Client: The target is an HTH arsR-type domain-containing protein from Spirochaetales: MSDLNTFFNLASDETRLRLIILLSQEELCVCQLCGILNLSQPKVSKHLAKLRAAEYVKTKQKGKFIFYSLNIKNTIITNMIKDIFLHLKEYPSLKEDNNRLAIKDTFLTMCTCNTNF

The starting antibody Fv is: VH: QVQLVQSGGGVVQPRRSLRLSCAASGFTVGSSAMHWVRQAPGKGLEWVAVISARRDYAYYADSVKGRFTVSRDNSKNTLYLQMNSLRAEDTSVYYCARFRYRVDEESDGLKLDVTWGQGTLVTVSS VL: QPVLTQPPSASGSPGQRVTISCSGSSSNAMKSYVNWYQQLPGTAPKLLIYSNDQRPSGVPDRFSGSKSGTSASLAISGLQSEDEAVYYCAAPDRKLLPAEVFGGGTKLTVL

Predicted structure:
């Protein structure tokens, strides 16, 4: 029960929901997330820190870059995430994020991706 | 080995159309963003267009927006540039290119893999 | 409106060191990593330096790159006659993603 309440509390924020949907698809660094979401690094980093504190994301260092991936094992939650993904076209912000994910590599060159929280 | 082989250039009158082809080998054309870059005679390089990996989203330079269309055919592993309403200032050598940025765990920086096609001359003259 | 400015020409004698500059007109233009391309006459460009200062396999170590603030630089030491080419700096366009922006090019003459 408490892991469901934690998930719903975290996912109630639009930015954190967008992060969860993106990270369910690919391993991404902060710079890529900022570019895809078109949001400032302080805002994205703040929300990533909340997801990391709940252990919903994990990190891997690759050279100077810190990459994030989803770390959710609850099948009820992962099935909800999959269902949201199947309906992206009904949610313009999520659809646009998915479009920009297709060009994720261009964002690697725009800022430092080695910043920890 | 990644390779890009171009075809389809030539001399064309203004306001007419031409389609350039860029055949890929050593990778699937849909797996990477693919670019067109042009160079007018005696001038520098000018980026023209890109098509994204997998989802076929395209972006264009302002100078060609609305006249040029980038596309690909995965069954032929080929990238296309459809050029409509051609103008004299479109006269250039056209390159297809793959610019692939990635992180390498063994280096402190970004890796960049670059492949250029051999170039195709398009001359727009009356 | 090129975002990246290069001198139109440079020259040096064999064995000398030549430096080619690349500068952005705004600080945002130079926040990205900078790449350098060599273009020999009649050929497609070739990647010479990537990520400011990294050499691809097969590029001699007499070619080096650096970046500081709003400026990037390509240096060629031990200049050779085959280095006569046009050199372009390039970076991603931060406004027109995922576009690449090229400098105007520098024609290097080996005297």
């Amino acid at each position: 029960m408490s892991d469901l309440n934690t998930f719903f509390n975290l996912a109630s924020d639009e930015t954190r929901l967008r992060l969860i949907i993106l990270l369910s698809q690919e391993e991404l660094c902060v710079c890529q997330l900022c570019g895809i979401l078109n949001l400032s690094q302080p805002k994205v980093s703040k929300h990533l820190a909340k997801l990391r504190a709940a252990e919903y994301v994990k990190t891997k260092q690759k050279g100077k870059f810190i990459f994030y991936s989803l770390n959710i094992k609850n099948t009820i939650i992962t099935n909800m995430i999959k269902d949201i993904f199947l309906h992206l076209k009904e949610y313009p912000s999520l659809k646009e994020d998915n479009n920009r994910l297709a060009i994720k590599d261009t964002f690697l060159t725009m800022c430092t991706c080695n910043t920890n929280f | 080995q990644v390779q890009l082989v171009q075809s389809g250039g030539g001399v064309v009158q203004p306001r007419r159309s031409l389609r350039l082809s860029c055949a890929a080998s050593g990778f699937t054309v849909g797996s990477s963003a693919m670019h067109w870059v042009r160079q007018a005679p005696g001038k520098g390089l000018e980026w023209v267009a890109v098509i994204s990996a997998r989802r076929d989203y395209a972006y264009y330079a302002d100078s060609v927006k609305g006249r040029f269309t980038v596309s690909r055919d995965n069954s032929k592993n080929t990238l296309y540039l459809q050029m409509n309403s051609l103008r004299a200032e479109d006269t250039s050598v056209y390159y297809c290119a793959r610019f692939r940025y990635r992180v390498d765990e063994e280096s402190d920086g970004l890796k960049l893999d670059v492949t250029w096609g051999q170039g195709t001359l398009v001359t727009v003259s009356s | 409106q090129p975002v990246l400015t290069q001198p139109p020409s440079a020259s040096g004698s064999p064995g000398q060191r030549v430096t080619i500059s690349c500068s952005g007109s705004s600080s945002n233009a130079m926040k990205s990593y900078v790449n350098w391309y060599q273009q020999l006459p009649g050929t497609a460009p070739k990647l010479l330096i990537y990520s400011n200062d990294q050499r691809p396999s097969g590029v001699p170590d007499r070619f080096s790159g650096s970046k500081s603030g709003t400026s990037a630089s390509l240096a060629i030491s031990g200049l050779q006659s085959e280095d006569e080419a046009v050199y372009y700096c390039a970076a991603p366009d931060r406004k027109l993603l995922p576009a690449e922006v090229f400098g105007g090019g520098t024609k290097l003459t080996v005297l």

Where do they meet?

Consultant: All structures and binding outcomes here are computed predictions, not measurements. Numbering runs sequentially along each chain, heavy (HC) and light (LC). CDR-H3 covers the target's strand residues Lys62, Phe65 and Phe67 and reaches a helix at Leu108 and Thr109. CDR-H2 meets target Asn99 and Ala102, while the LC loops gather around target Phe107, Thr109 and Met110.

Client: What's HC p.Tyr101Thr + HC p.Leu110Phe + LC p.Pro98Phe likely to do to binding?

Consultant: Likely diminish it, by the prediction. In the starting design, our baseline, HC Tyr101 rests on target Asp105 and Thr109, HC Leu110 on target Phe65, Leu108 and Thr109, and LC Pro98 on target Ile103. The variant has no reliable placement, so contacts cannot identify the culprit.

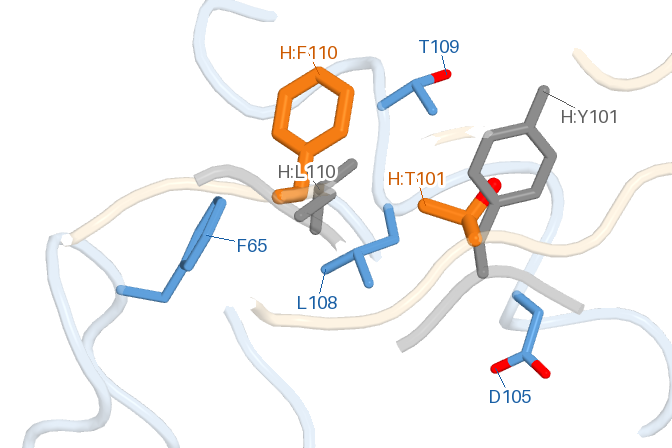
HC p.Leu110Phe + HC p.Tyr101Thr, with old side chains gray, new ones orange, and target Phe65, Asp105, Leu108 and Thr109 blue. Here and below, any dashes link polar atoms that lie close in one sampled model; the text follows the consensus of the predictions, so the two can differ.

Client: Would HC p.Tyr101Gln + HC p.Arg102Pro + HC p.Ser107Gly help or hurt the interaction?

Consultant: Hurt, as modelled, leaving the binding position uncertain. HC Arg102 and Ser107 only graze the target beforehand. Losing the tyrosine ring may matter, or proline and glycine may reshape CDR-H3.

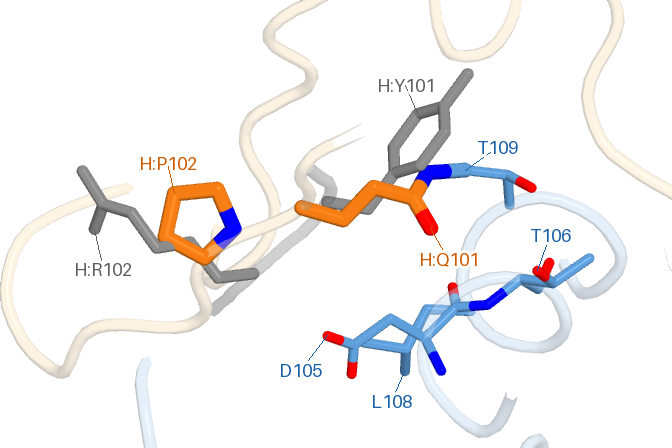
HC p.Tyr101Gln + HC p.Arg102Pro beside target Asp105, Thr106, Leu108 and Thr109.

Client: Would HC p.Val103Ile + HC p.Asp108Gly + LC p.Tyr33Leu tighten or loosen the grip?

Consultant: Tighten it, the prediction says, so this becomes the baseline. HC Gly108 forms a backbone-to-backbone hydrogen bond with target Lys64, where aspartate only packed; glycine's flexibility may permit this. HC Ile103 keeps valine's contacts with target Phe65 and Phe67. LC Leu33 retains a backbone bond to target Thr109 and adds packing there. Several other contacts fade, including those with target Lys62.

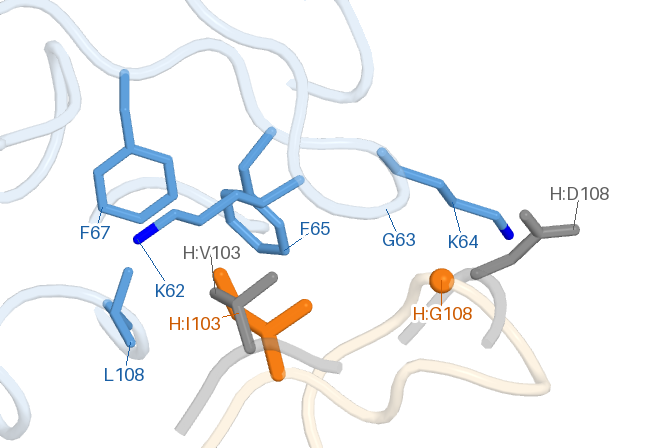
HC p.Val103Ile + HC p.Asp108Gly beside target Lys62, Lys64, Phe65 and Phe67.

Client: True or false: relative to the baseline, HC p.Ile103Pro + HC p.Gly108Asp + LC p.Leu33Tyr would favor binding.

Consultant: False; it is predicted to disfavor binding, and no dependable complex emerges. Two substitutions simply restore starting residues, which casts suspicion on proline. It may distort the loop facing target Phe65 and Phe67.

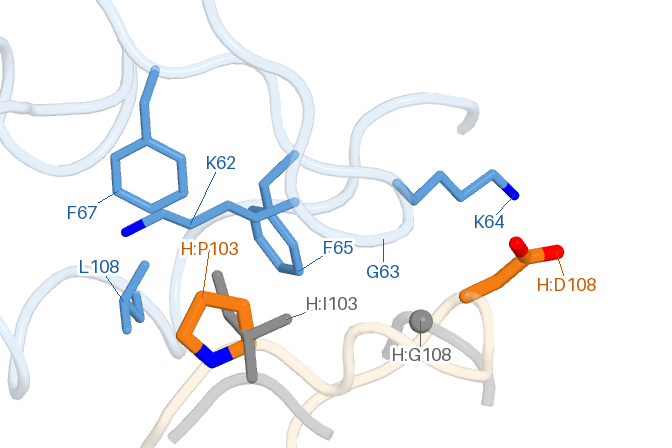
HC p.Ile103Pro + HC p.Gly108Asp beside target Lys64, Phe65 and Phe67.

Client: Does HC p.Phe99Leu + LC p.Pro92Gln compromise binding?

Consultant: No, it's a predicted improvement, and both carry forward. In CDR-L3, Pro92 only leans on target Thr109, whereas glutamine hydrogen-bonds to target Thr106 and Thr109, plausible partners for an amide. HC position 99 has no lasting target contact either way, though an indirect contribution is possible.

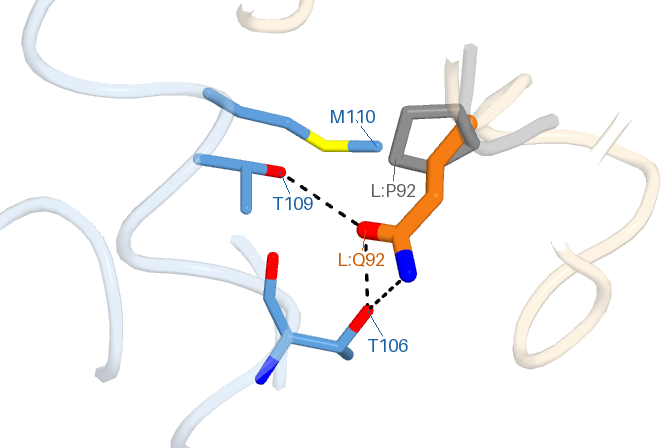
LC p.Pro92Gln beside target Thr106, Thr109 and Met110.

Client: Any binding benefit from HC p.Arg54Lys + HC p.Tyr57Gly + HC p.Tyr101Phe?

Consultant: None. It's a predicted liability. HC Tyr57 hydrogen-bonds to target Asn99 and packs against it and Ala102; glycine merely brushes Ala102. That seems the likeliest cost, since HC Phe101 still reaches target Thr109 and HC position 54 is peripheral. A new salt bridge from HC Arg55 to target Glu26 does not compensate.

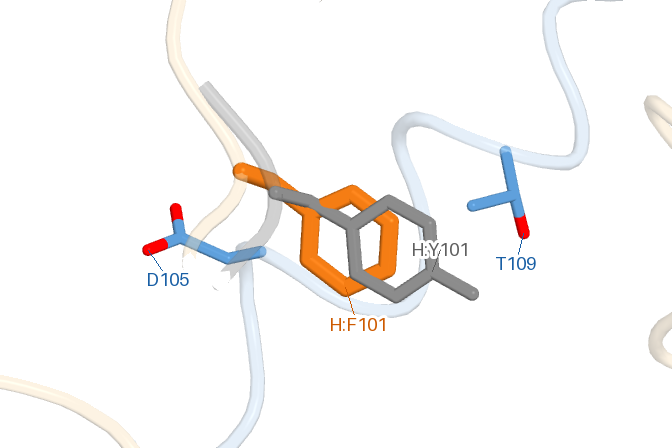
HC p.Tyr101Phe beside target Asp105 and Thr109.

Client: What's HC p.Gly109Asp + LC p.Lys31Asn likely to do to binding?

Consultant: The prediction is that it diminishes it. HC Asp109 gains a salt bridge to target Lys64, where glycine offered little, but HC Tyr57 loses its hydrogen bond to target Asn99, perhaps the greater effect. LC position 31 stays at the fringe.

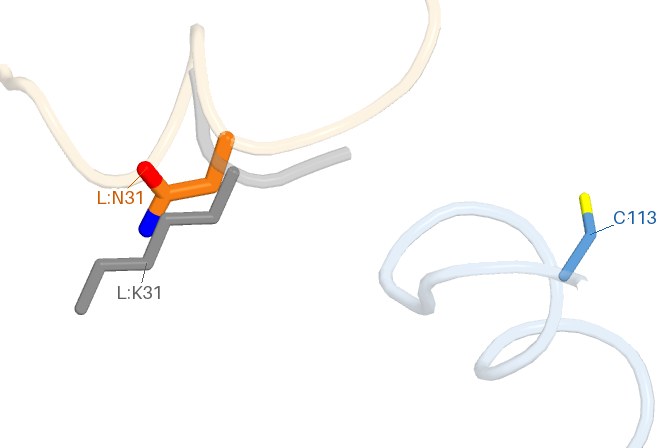
LC p.Lys31Asn beside target Cys113.

Client: Would HC p.Tyr59Asp + HC p.Ile103Pro + HC p.Gly108Val help or hurt?

Consultant: Hurt badly, as computed, with no trustworthy arrangement to inspect. In the baseline, HC Tyr59 lies against target Ile103, HC Ile103 covers the target's strand, and HC Gly108 bonds to target Lys64. Any of these could suffer.

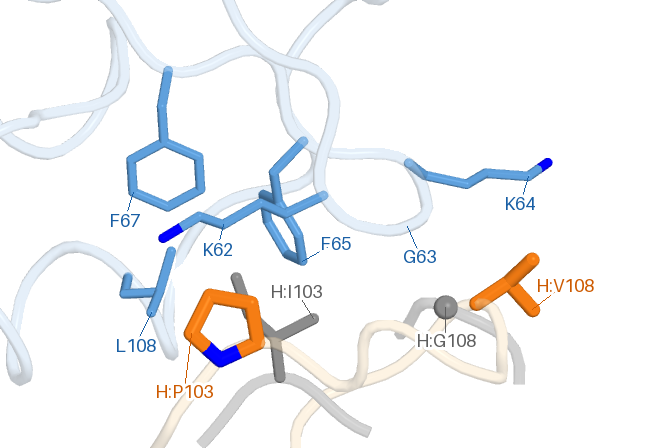
HC p.Ile103Pro + HC p.Gly108Val beside target Lys62, Lys64, Phe65 and Phe67.

Client: Would HC p.Gly109Asp + LC p.Asn28Asp tighten or loosen the grip?

Consultant: Loosen it, in the model. Again the salt bridge to target Lys64 appears while HC Tyr57's bond to target Asn99 disappears. LC position 28 has no steady contact before or after. The repeated trade is suggestive, but the aspartate at HC 109 is not tested alone.

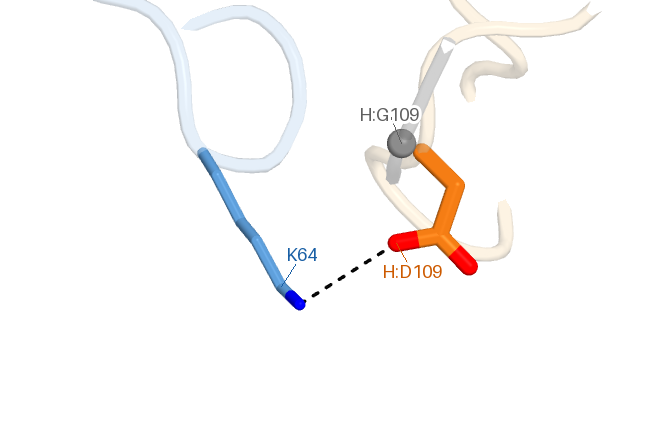
HC p.Gly109Asp beside target Lys64.

Client: True or false: HC p.Ser52Leu + HC p.Arg55Asn + HC p.Ile103Ala would favor binding.

Consultant: False; it is expected to disfavor binding strongly. HC Leu52 adds contact with target Ile103, but replacing HC Arg55 removes hydrogen bonds to target Asn98. HC Ala103 loses target Lys62 and, being small, probably covers target Phe65 and Phe67 less fully.

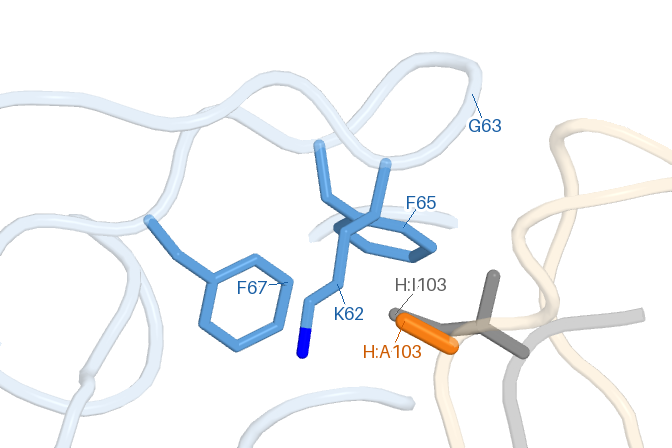
HC p.Ile103Ala beside target Lys62, Phe65 and Phe67.

Client: Does LC p.Ser32His + LC p.Leu33Gln + LC p.Leu97Ile compromise binding?

Consultant: Yes, it compromises predicted binding. LC Gln33 preserves leucine's contacts, but LC His32 gives up target Thr109 and LC Ile97 gives up target Met110, suggesting a poorer fit along the helix. HC Tyr57 also switches its hydrogen bond from target Asn99 to Glu96.

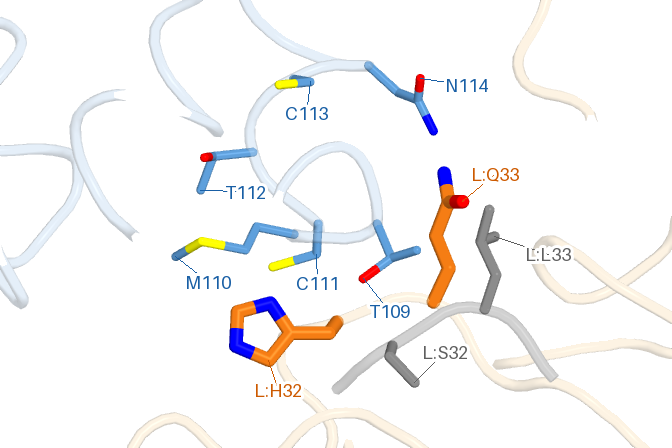
LC p.Ser32His + LC p.Leu33Gln beside target Thr109, Met110 and Thr112.

Client: Any binding benefit from HC p.Tyr57Met + HC p.Tyr59Lys + HC p.Ile103Trp?

Consultant: None. It's a large predicted liability. CDR-H2 loses the rings that meet target Asn99, Ala102 and Ile103, and tryptophan may be too bulky against the target's strand. With no reliable placement, that remains conjecture.

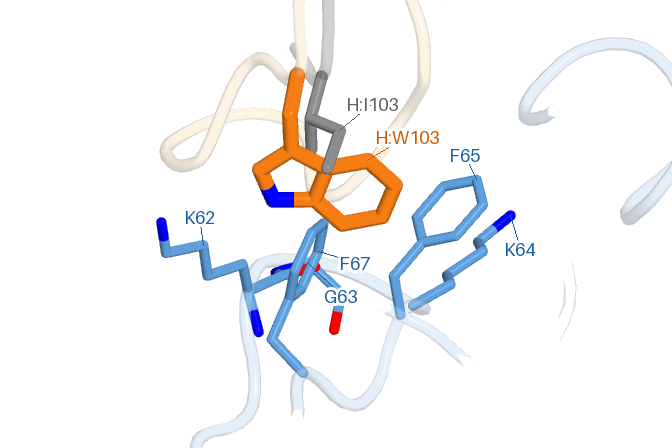
HC p.Ile103Trp, laid onto the earlier design's pose, beside target Lys62, Phe65 and Phe67.

Client: What's HC p.Gly109Asp + LC p.Gln92Leu + LC p.Ala99Gly likely to do to binding?

Consultant: Likely enhance it, as modelled, making this the baseline. HC Asp109 packs against target Lys64 and forms the salt bridge, this time with HC Tyr57 still bonded to target Asn99. LC Leu92 trades glutamine's hydrogen bonds for packing against target Thr106 and Met110, whose nonpolar side chain may suit leucine. LC position 99 stays off the target, and HC Tyr59 gains a bond to target Glu96. No single substitution can claim the gain.

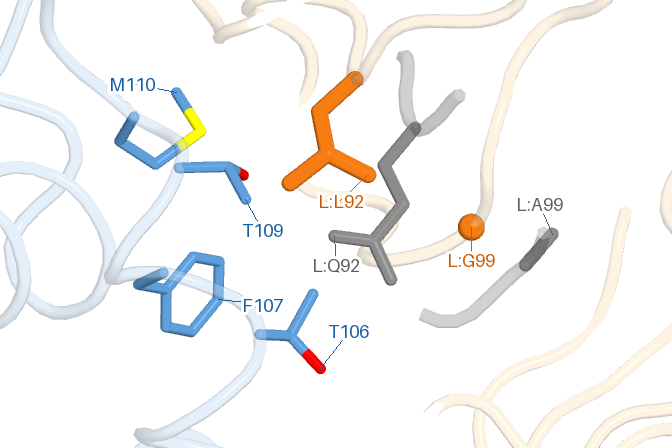
LC p.Gln92Leu + LC p.Ala99Gly beside target Thr106, Phe107, Thr109 and Met110.

Client: Would HC p.Leu110Phe + LC p.Leu92Phe + LC p.Leu96Glu help or hurt?

Consultant: Hurt considerably, by the prediction. Both phenylalanines reach target Thr109, but LC position 92 leaves target Met110, and HC Gly108 loses its backbone bond to target Lys64. The larger rings may displace the loops. LC Glu96 also drops leucine's contacts with target Asn38 and Arg100.

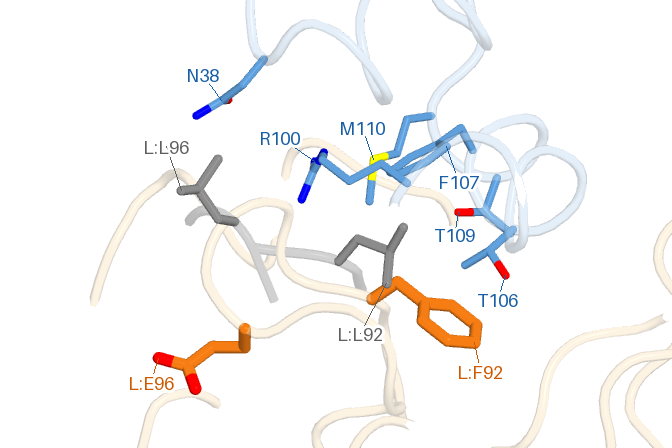
LC p.Leu92Phe + LC p.Leu96Glu beside target Asn38, Arg100, Thr106, Thr109 and Met110.

Client: Would HC p.Tyr57Asn + LC p.Ser32Asp + LC p.Leu33Glu tighten or loosen the grip?

Consultant: Loosen it greatly, as computed. The shorter HC Asn57 loses the hydrogen bond to target Asn99. LC Asp32 loses serine's packing against target Thr109 and Met110, and LC Glu33 loses the backbone bond to target Thr109. Adjacent negative charges may be costly to bury against these uncharged residues.

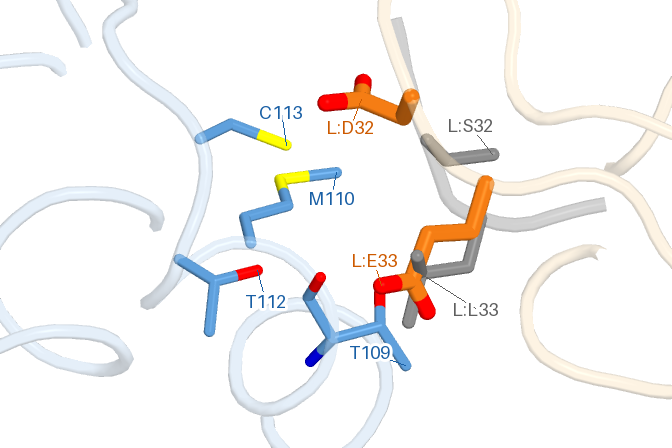
LC p.Leu33Glu + LC p.Ser32Asp, with the old binder laid onto the new pose, beside target Thr109, Met110, Thr112 and Cys113.

Client: True or false: LC p.Lys31Asn + LC p.Lys95Ser would favor binding.

Consultant: False; predicted binding is about the same, so the baseline stays. Both positions at most skim the target, before and after. LC Arg94 picks up target Gly35 and Asn38 as LC Leu96 releases target Asn38 and Arg100, possibly an even exchange.

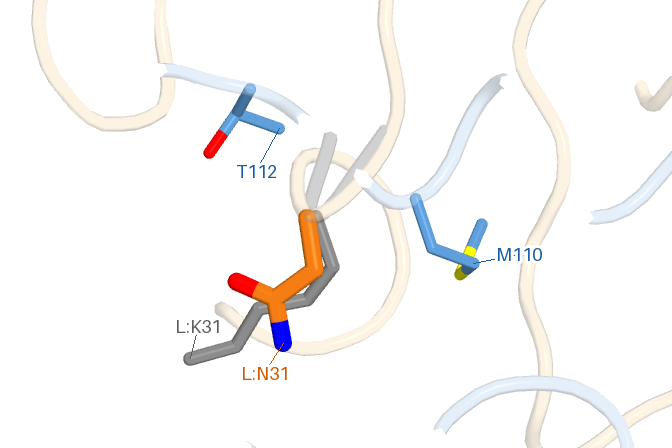
LC p.Lys31Asn beside target Met110 and Thr112.

Client: Does HC p.Asp109Asn + LC p.Leu33Asn + LC p.Leu96Phe compromise binding?

Consultant: No, it's a modelled improvement, and all three are kept. LC Asn33 retains the backbone bond to target Thr109 and exchanges packing there for a hydrogen bond to target Thr112. HC Asn109 holds target Lys64 by a hydrogen bond, so the salt bridge appears dispensable. LC Phe96 loses leucine's target contacts. Elsewhere, HC Ile103 gains target Leu108, and HC Tyr59 moves its bond from target Glu96 to the backbone of target Asn99. The contributions cannot be separated.

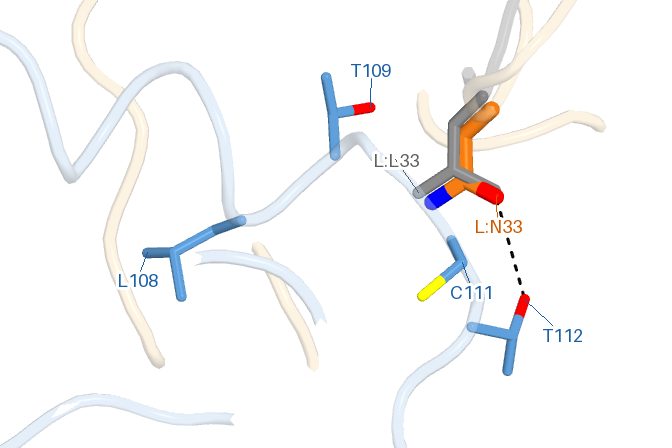
LC p.Leu33Asn beside target Leu108, Thr109, Cys111 and Thr112.

Client: Which design comes out best overall?

Consultant: That last variant, predicted to bind far better than the start, with a confidently modelled interface: VH: QVQLVQSGGGVVQPRRSLRLSCAASGFTVGSSAMHWVRQAPGKGLEWVAVISARRDYAYYADSVKGRFTVSRDNSKNTLYLQMNSLRAEDTSVYYCARLRYRIDEESGNLKLDVTWGQGTLVTVSS VL: QPVLTQPPSASGSPGQRVTISCSGSSSNAMKSNVNWYQQLPGTAPKLLIYSNDQRPSGVPDRFSGSKSGTSASLAISGLQSEDEAVYYCAALDRKFLPGEVFGGGTKLTVL

It carries HC p.Phe99Leu + HC p.Val103Ile + HC p.Asp108Gly + HC p.Gly109Asn + LC p.Tyr33Asn + LC p.Pro92Leu + LC p.Leu96Phe + LC p.Ala99Gly.

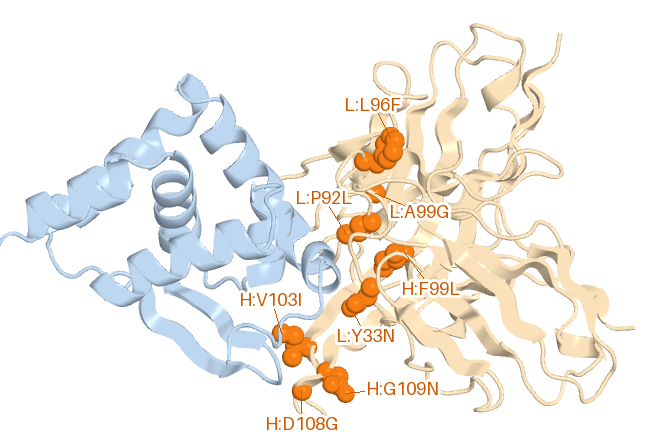
The whole final complex, with the target pale blue, the binder pale orange and side chains that differ from the start as orange spheres.

Client: So what does this target want from a binder?

Consultant: The predictions favor medium-sized aliphatic side chains on its nonpolar patches: HC Ile103 and Leu110 over target Phe65, Phe67 and Leu108, and LC Leu92 and Leu97 around target Met110. They favor tyrosines along the helical surface, with HC Tyr57 and Tyr59 bonding to target Asn99 and HC Tyr101 against target Thr106 and Thr109. Hydrogen bonds complete the fit, from flexible HC Gly108 and polar HC Asn109 to target Lys64, and from LC Asn33, beside a small Ser32, to target Thr109 and Thr112.

Because substitutions come in groups, the warnings are inferences. The predictions discourage proline, alanine or tryptophan at HC 103, replacing HC Tyr57, losing the ring at HC 101, phenylalanine at HC 110 or LC 92, and acidic residues at LC 32 and 33. They favor adding a salt bridge only where the existing anchors stay in place.